Biochemist: The target is RsmD, the methyltransferase that modifies guanine 966 of 16S ribosomal RNA.

Its sequence is: MGTLTITGGTLRSRRVPSPPGRAVRPTPARVKEALFSILGTRVDDARVLDLFAGSGALGFESLSRGAAHVTFVEKHRPTADGLRATARDLGVADRVEVIAAPAERAVRAVGGRYDLVFADPPYAQPYPVAAFGTLRARRAIDAATTVVYEHASRDAAPDDPAMRVERTERYGEVALAFLRPTEEAA

The starting design, a 66-residue minibinder, is: NVEELKDQIKDKVHDLKVILLYIDMILSKGSPSKKDEEFLKEDFENAKDVIKMIKDLVKKLEKAMQ

Predicted structure:
Amino acid sequence: MGTLTITGGTLRSRRVPSPPGRAVRPTPARVKEALFSILGTRVDDARVLDLFAGSGALGFESLSRGAAHVTFVEKHRPTADGLRATARDLGVADRVEVIAAPAERAVRAVGGRYDLVFADPPYAQPYPVAAFGTLRARRAIDAATTVVYEHASRDAAPDDPAMRVERTERYGEVALAFLRPTEEAA
Amino acid sequence: NVEELKDQIKDKVHDLKVILLYIDMILSKGSPSKKDEEFLKEDFENAKDVIKMIKDLVKKLEKAMQ
């Protein structure tokens, strides 16, 4: 077990616990910094959904950089409890909701609309086509939403007619696909 | 302490609300699938676990407030 450091914003240098005993790959700090550089002002006042939260590194970084609210989704209940504890420790609990459920179920419990969605499923899990479909159907995401999908560089890029690939970045073994929900089904 | 226990209870109440939403969704279907029935079993067990946690936390809170 270790910690991850928030790299920018109002909580810069604060530490976030990394959950032990799970096959979880933390996003390297360099990749996180590059990601938020690309997102730029899209983080300002954003409503963020962290769909496979883990340690919450991306969600907490978003809050530090000016996001208005983060919904964390984490299926492992002790990890979800840890996200709540971290949010309290960082003084951001009033801008955080945690849903302790698998992504495909959690998306039926989310409220409102999101400006940013992070999807970093464990590499053994496929592209979450059903979860994104539910979010679209419930109007929780739309063409103005940015979806950041993290996957192994060795895997094919997502092929989802409902999600247009806006941009792809590669950082060694990690790839980030920046997706936007389409207005039309393909 | 009292405030920490209240926060923990609120967290578990939130968890239970979400589990109950899932149970309600499945029980409202006219033709639940075999997968739905597996989910329902998990949801019942999760609800029991969370209810037990709430009971334990309420007992701790009652002691802390004496």

Where on the target does it sit?

Structural biologist: On an arginine-rich surface. The target's helices supply Arg77, Asp81, Arg84 and Arg88, along with Arg105, Ala106, Arg108 and Ala109. A strand from Glu97 to Ala100 and the loop residue Ala101 complete the site. Every structure and binding effect here comes from computation, with nothing measured.

Biochemist: Pick the word for the Asp15Trp mutant's binding: stronger or weaker?

Structural biologist: Weaker, and the predicted loss is large. Asp15, in the binder's first helix, forms a salt bridge with the target's Arg84, despite lying near the like charge of its Asp81. With tryptophan, no reliable binding pose emerges. The lost charge, the added bulk or both could be responsible. Asp15 stays.

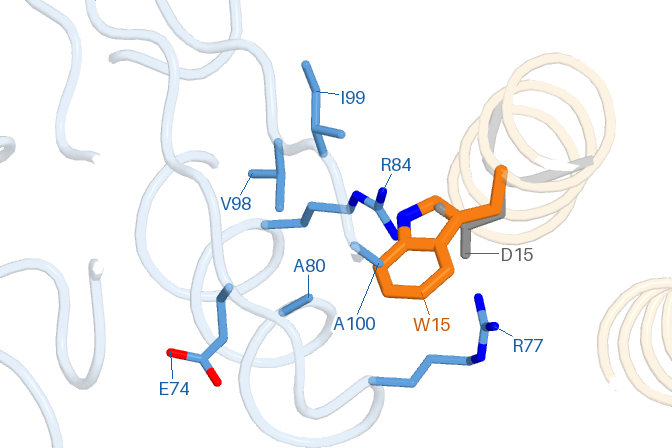
Asp15Trp laid onto the earlier pose near target Arg77, Arg84 and Ile99, with the old side chain gray, the new one orange and target residues blue. These views use one predicted model apiece and draw its polar contacts as dashes; the text goes by what most predictions agree on, which may be fewer bonds.

Biochemist: Should His14Glu be considered a gain-of-binding mutant?

Structural biologist: No, it is predicted to be neutral. His14, in the binder's first helix, rests against the target's Glu97 and hydrogen-bonds to both that residue and the backbone of Val98. Glutamate keeps no lasting contact, so those interactions appear dispensable. The replacement is not carried forward.

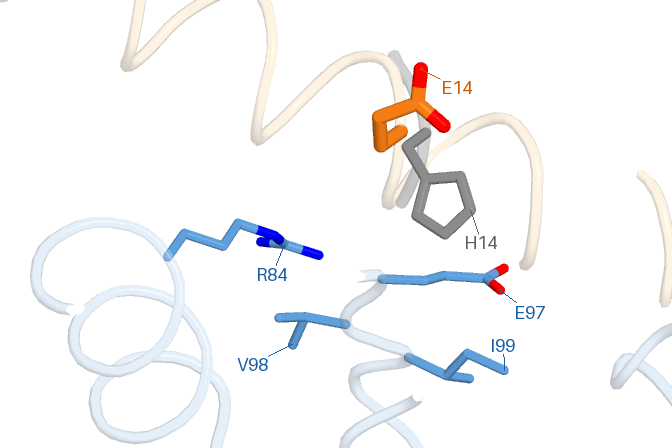
His14Glu beside target Arg84, Glu97, Val98 and Ile99.

Biochemist: Can Phe39Ala be regarded as beneficial for engaging the target?

Structural biologist: No, the prediction is that it makes little difference. Phe39, in the binder's second helix, lies against the target's Arg105, and alanine loses that contact. The ring seems to bring little net benefit. We keep the starting design.

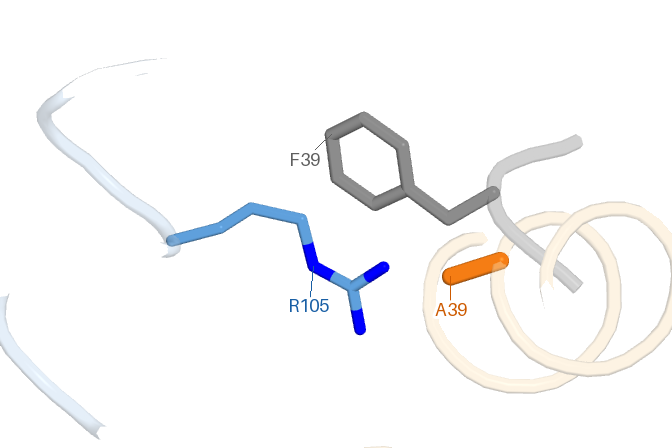
Phe39Ala with target Arg105.

Biochemist: Can you tell me whether Asp43Asn damages the interface?

Structural biologist: Yes, predicted binding suffers badly. Asp43, in the binder's second helix, makes a salt bridge with the target's Arg105, and the mutant cannot be placed on the target with confidence. Asparagine is almost the same size as aspartate but neutral, which points to the charge as the important feature. Asp43 is retained.

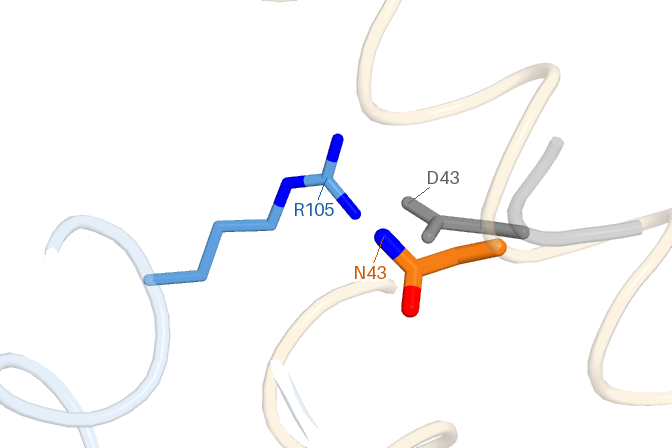
Asp43Asn next to target Arg105.

Biochemist: If we make Phe39Leu, do we lose affinity?

Structural biologist: No, we are predicted to gain it. Leucine leans on the target's Arg105 just as phenylalanine does. A smaller, branched side chain may fit more comfortably while keeping the reach that alanine lacks, although the contacts alone don't explain the gain. This mutant becomes the best design so far.

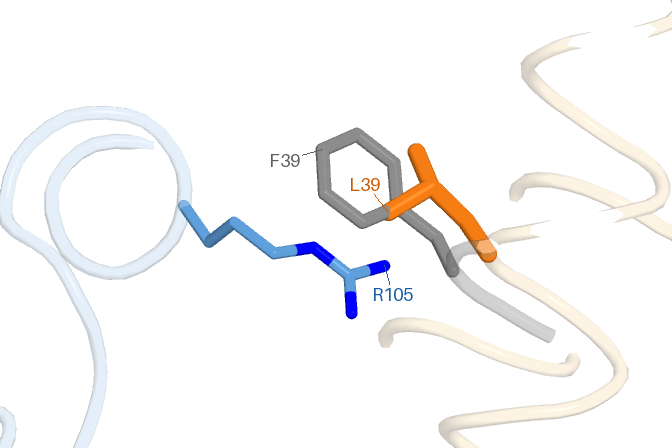
Phe39Leu alongside target Arg105.

Biochemist: With Leu39 in place, how is binding affected by Asp11Tyr?

Structural biologist: Negatively, by a wide computed margin. Asp11, in the binder's first helix, sits against the target's Arg84 and forms a salt bridge with its Arg88. Tyrosine preserves the packing but loses the bridge, suggesting that packing cannot stand in for charge pairing here. We keep Asp11.

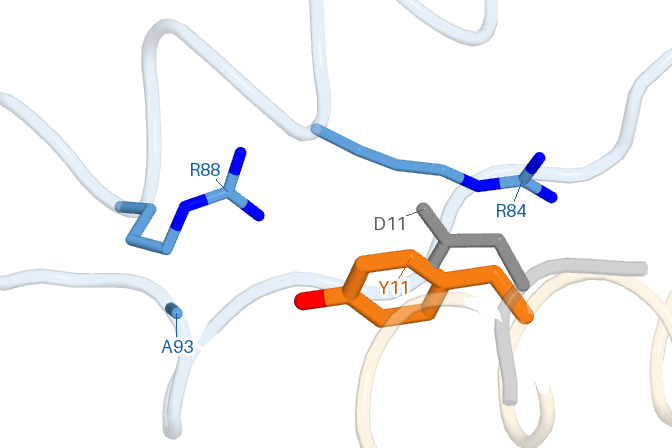
Asp11Tyr with target Arg84, Arg88 and Ala93.

Biochemist: Which word fits the Ser31Val mutant's binding, stronger or weaker?

Structural biologist: Neither; it is predicted to be about equal. Position 31 is in a binder loop, where neither serine nor valine makes sustained contact with the target. A more hydrophobic side chain presumably has nothing to engage, and Ser31 remains.

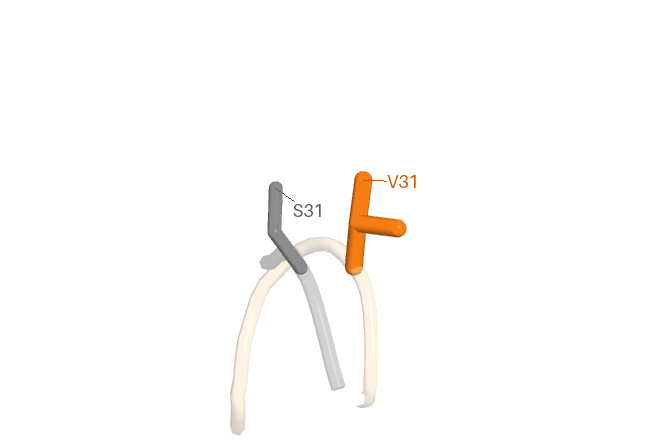
Ser31Val, with no target residue close enough to be drawn.

Biochemist: Should Asp15Trp count as a gain-of-binding replacement now that the binder carries Leu39?

Structural biologist: No, it again loses a great deal of predicted binding. The aspartate that pairs with the target's Arg84 is gone, and the mutant has no dependable pose. The improvement in the second helix evidently cannot compensate, so the replacement is dropped.

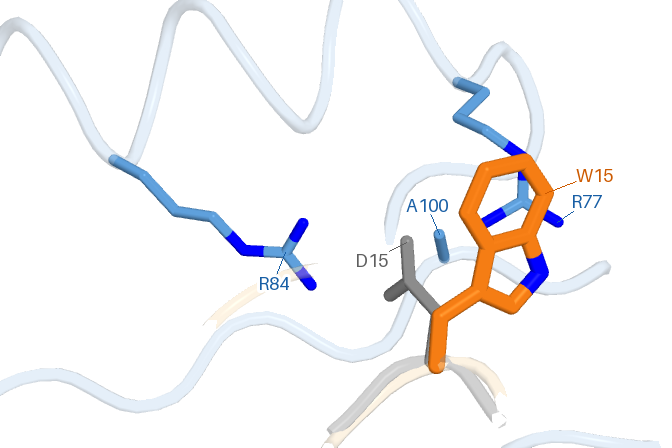
Asp15Trp laid onto the earlier design's pose, near target Arg77, Arg84 and Ala100.

Biochemist: Can Lys12Arg be regarded as helpful for engaging the target?

Structural biologist: No, its computed effect is negligible. Lys12, in the binder's first helix, forms a salt bridge with the target's Asp81 while lying near the positive Arg77 and Arg84. Arginine reproduces that arrangement, and the binder's Asp11 now also lies near the like charge of Asp81. Either positive side chain seems to serve, and lysine stays.

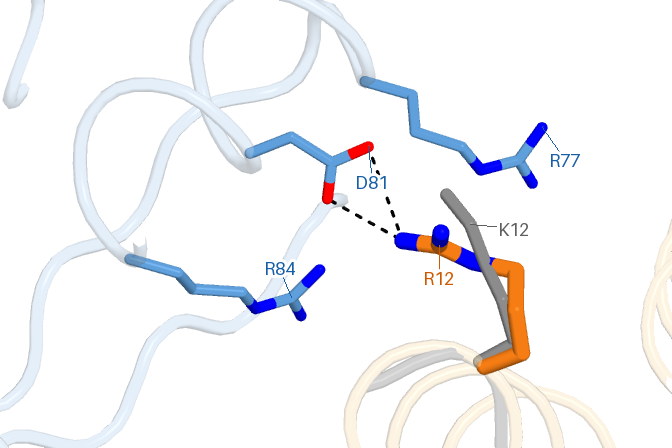
Lys12Arg among target Arg77, Asp81 and Arg84.

Biochemist: Would Lys12Phe damage the interface?

Structural biologist: Yes, binding is expected to suffer severely. Phenylalanine removes a positive charge from beside the target's arginines, but it also gives up the salt bridge to Asp81, and no convincing pose results. Since arginine is tolerated, I infer that this charged patch favors a partner for Asp81 over a hydrophobic ring. Lys12 is kept.

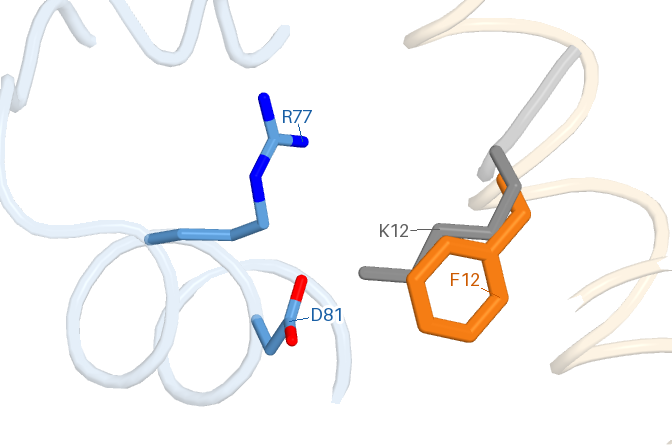
Lys12Phe near target Arg77 and Asp81.

Biochemist: If we make Asp15Leu, does it cost us affinity?

Structural biologist: Yes, predicted affinity falls sharply. Leucine cannot make aspartate's salt bridge with the target's Arg84, and the binder's placement becomes uncertain. Leucine is much smaller than tryptophan, so bulk alone is unlikely to explain the losses at this position. The aspartate stays.

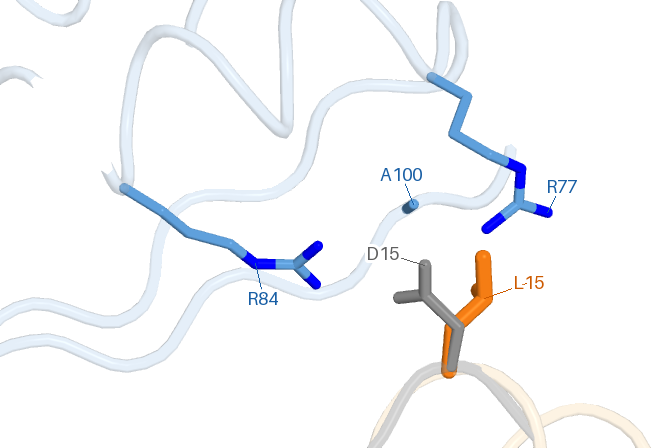
Asp15Leu overlaid on the earlier pose, with target Arg77, Arg84 and Ala100.

Biochemist: How is binding affected by Val18Trp?

Structural biologist: Negatively, according to the prediction. Val18, in the binder's first helix, only grazes the target's Ile99 and Ala109. Tryptophan presses against both, reaches the target's Val110 and hydrogen-bonds to its Glu97.

Elsewhere, the binder's Tyr22 loses its hydrogen bonds to the target backbone, its Asp11 comes near the target's Asp81, and its Lys12 is no longer close to Arg84. The large ring may win local contacts by shifting the rest of the interface, though no single shift can be blamed. Val18 remains.

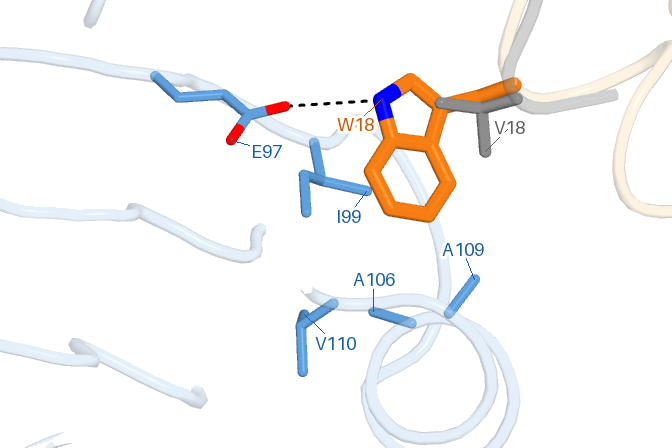
Val18Trp with target Glu97, Ile99, Ala109 and Val110.

Biochemist: Pick the word for Leu39Glu: stronger or weaker binding?

Structural biologist: Neither; modelled binding is about equal. Leucine's packing against the target's Arg105 gives way to a salt bridge with the same residue. Arginine offers both a hydrocarbon stem and a charged tip, so the two ways of engaging it may be worth about the same. The best design so far keeps Leu39.

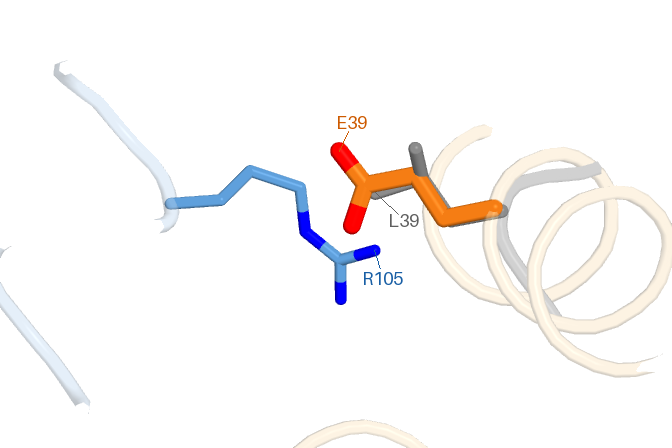
Leu39Glu beside target Arg105.

Biochemist: Should Asp43Gly be considered a gain-of-binding mutant?

Structural biologist: No, it is predicted to lose binding heavily. Glycine has no side chain to pair with the target's Arg105, and the mutant has no trustworthy pose. Glycine can also loosen a helix, but asparagine fares very poorly too, so the missing charge is the simpler shared explanation. Asp43 stays.

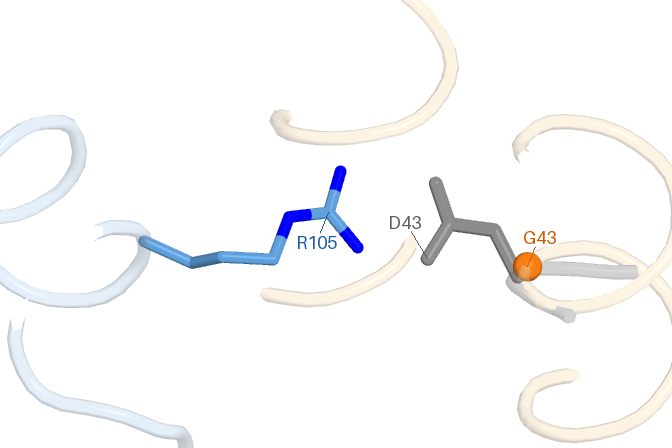
Asp43Gly laid onto the earlier pose, with target Arg105.

Biochemist: Can Tyr22Phe be regarded as beneficial for engagement of the target?

Structural biologist: Yes, and the predicted benefit is large. Tyr22, in the binder's first helix, nestles against the target's Ala101 and Arg105 and hydrogen-bonds to the backbone of Arg105 and Ala106. Phenylalanine keeps the packing and, lacking the hydroxyl, loses those bonds.

Burying a hydroxyl means stripping water from it, and its hydrogen bonds here may not repay that cost. That is an inference, since the contacts show only a loss. This mutant, carrying Phe22 and Leu39, becomes the best design so far.

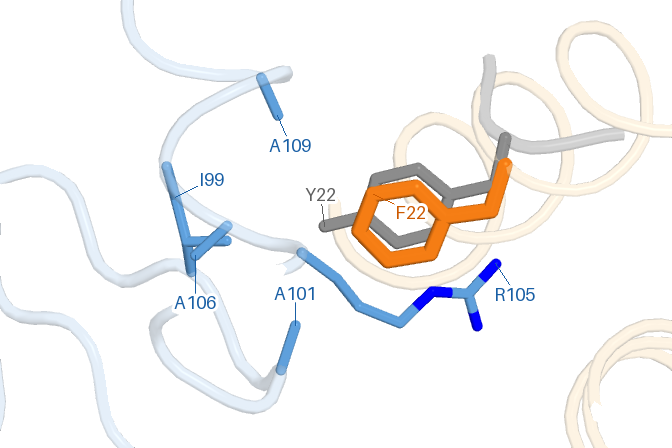
Tyr22Phe with target Ala101, Arg105, Ala106 and Ala109.

Biochemist: Can you tell me whether Ile26Tyr harms that design's interface?

Structural biologist: Yes, binding is expected to suffer. Ile26, in the binder's first helix, just brushes the target's Arg105, while tyrosine finds no stable contact. So small a change in contacts doesn't really account for the decline. Ile26 is retained.

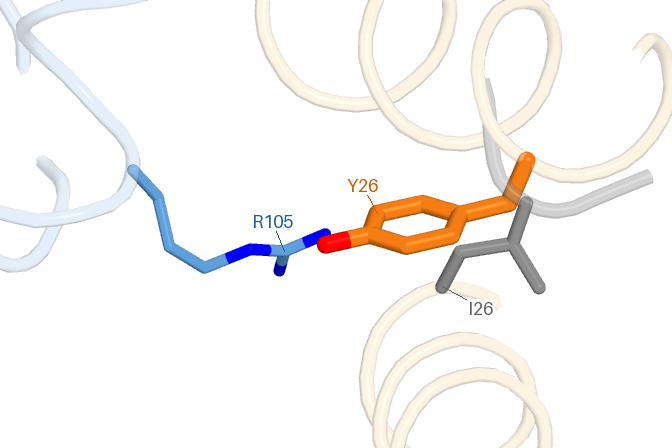
Ile26Tyr near target Arg105.

Biochemist: If we make Asp15Lys, do we lose affinity?

Structural biologist: Yes, computed affinity drops steeply. Lysine might in principle pair with the target's Asp81, but it replaces the negative partner of Arg84 with a positive charge, and no reliable pose is found. As with tryptophan and leucine, losing that salt bridge is the likely common cause. We keep Asp15.

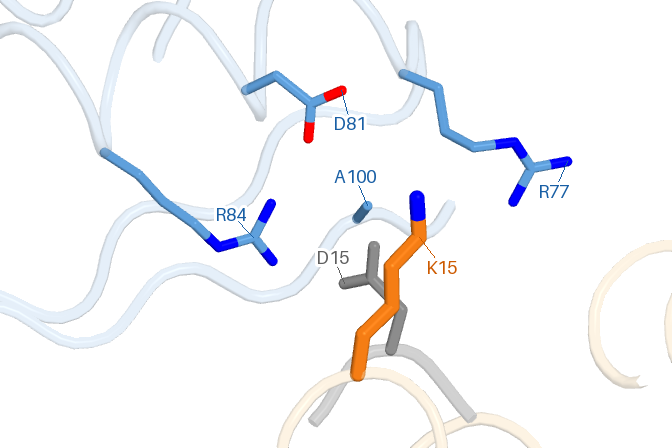
Asp15Lys among target Arg77, Asp81, Arg84 and Ala100.

Biochemist: Which design is best overall?

Structural biologist: The one carrying Tyr22Phe and Phe39Leu. It is predicted to bind far better than the starting design, and its interface is modelled with confidence.

Its sequence is: NVEELKDQIKDKVHDLKVILLFIDMILSKGSPSKKDEELLKEDFENAKDVIKMIKDLVKKLEKAMQ

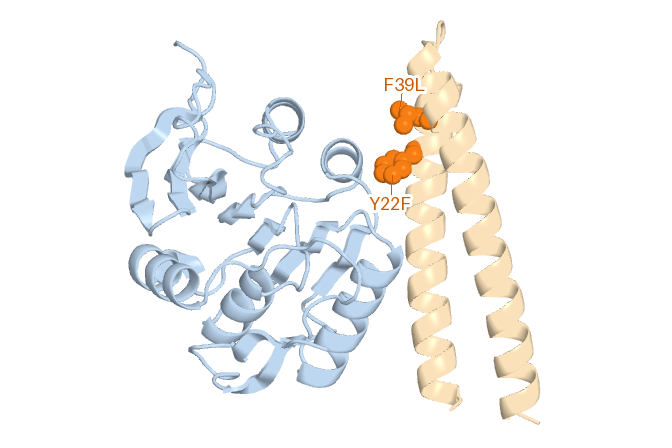
The whole final complex, with the target pale blue, the binder pale orange and the side chains from Tyr22Phe and Phe39Leu as orange spheres.

Biochemist: So what does this target want from a binder?

Structural biologist: The predictions favor matching its charges. The binder's Asp11, Asp15 and Asp43 pair with the target's Arg88, Arg84 and Arg105, respectively, and every replacement tried at those positions is very costly. Binder position 12 favors lysine or arginine opposite the target's Asp81.

They also favor well-fitted hydrophobic side chains: phenylalanine at binder position 22 against the target's Ala101 and Arg105, and valine rather than tryptophan at 18, which rests on the target's Ile99 in the final design. At 39, leucine does better than phenylalanine, and glutamate does about as well as leucine. The binder's Asp7, Leu21 and Met25 contact the target's Arg88, Ala109 and Arg108, respectively, but their importance is untested. Positions 14 and 31 each tolerate the one replacement tried.

The predictions argue against removing the key charges or putting large aromatic rings at binder positions 18 and 26. They also caution against judging a replacement by added contacts, since modelled binding worsens with tryptophan's extra contacts at 18 and improves without tyrosine's hydrogen bonds at 22.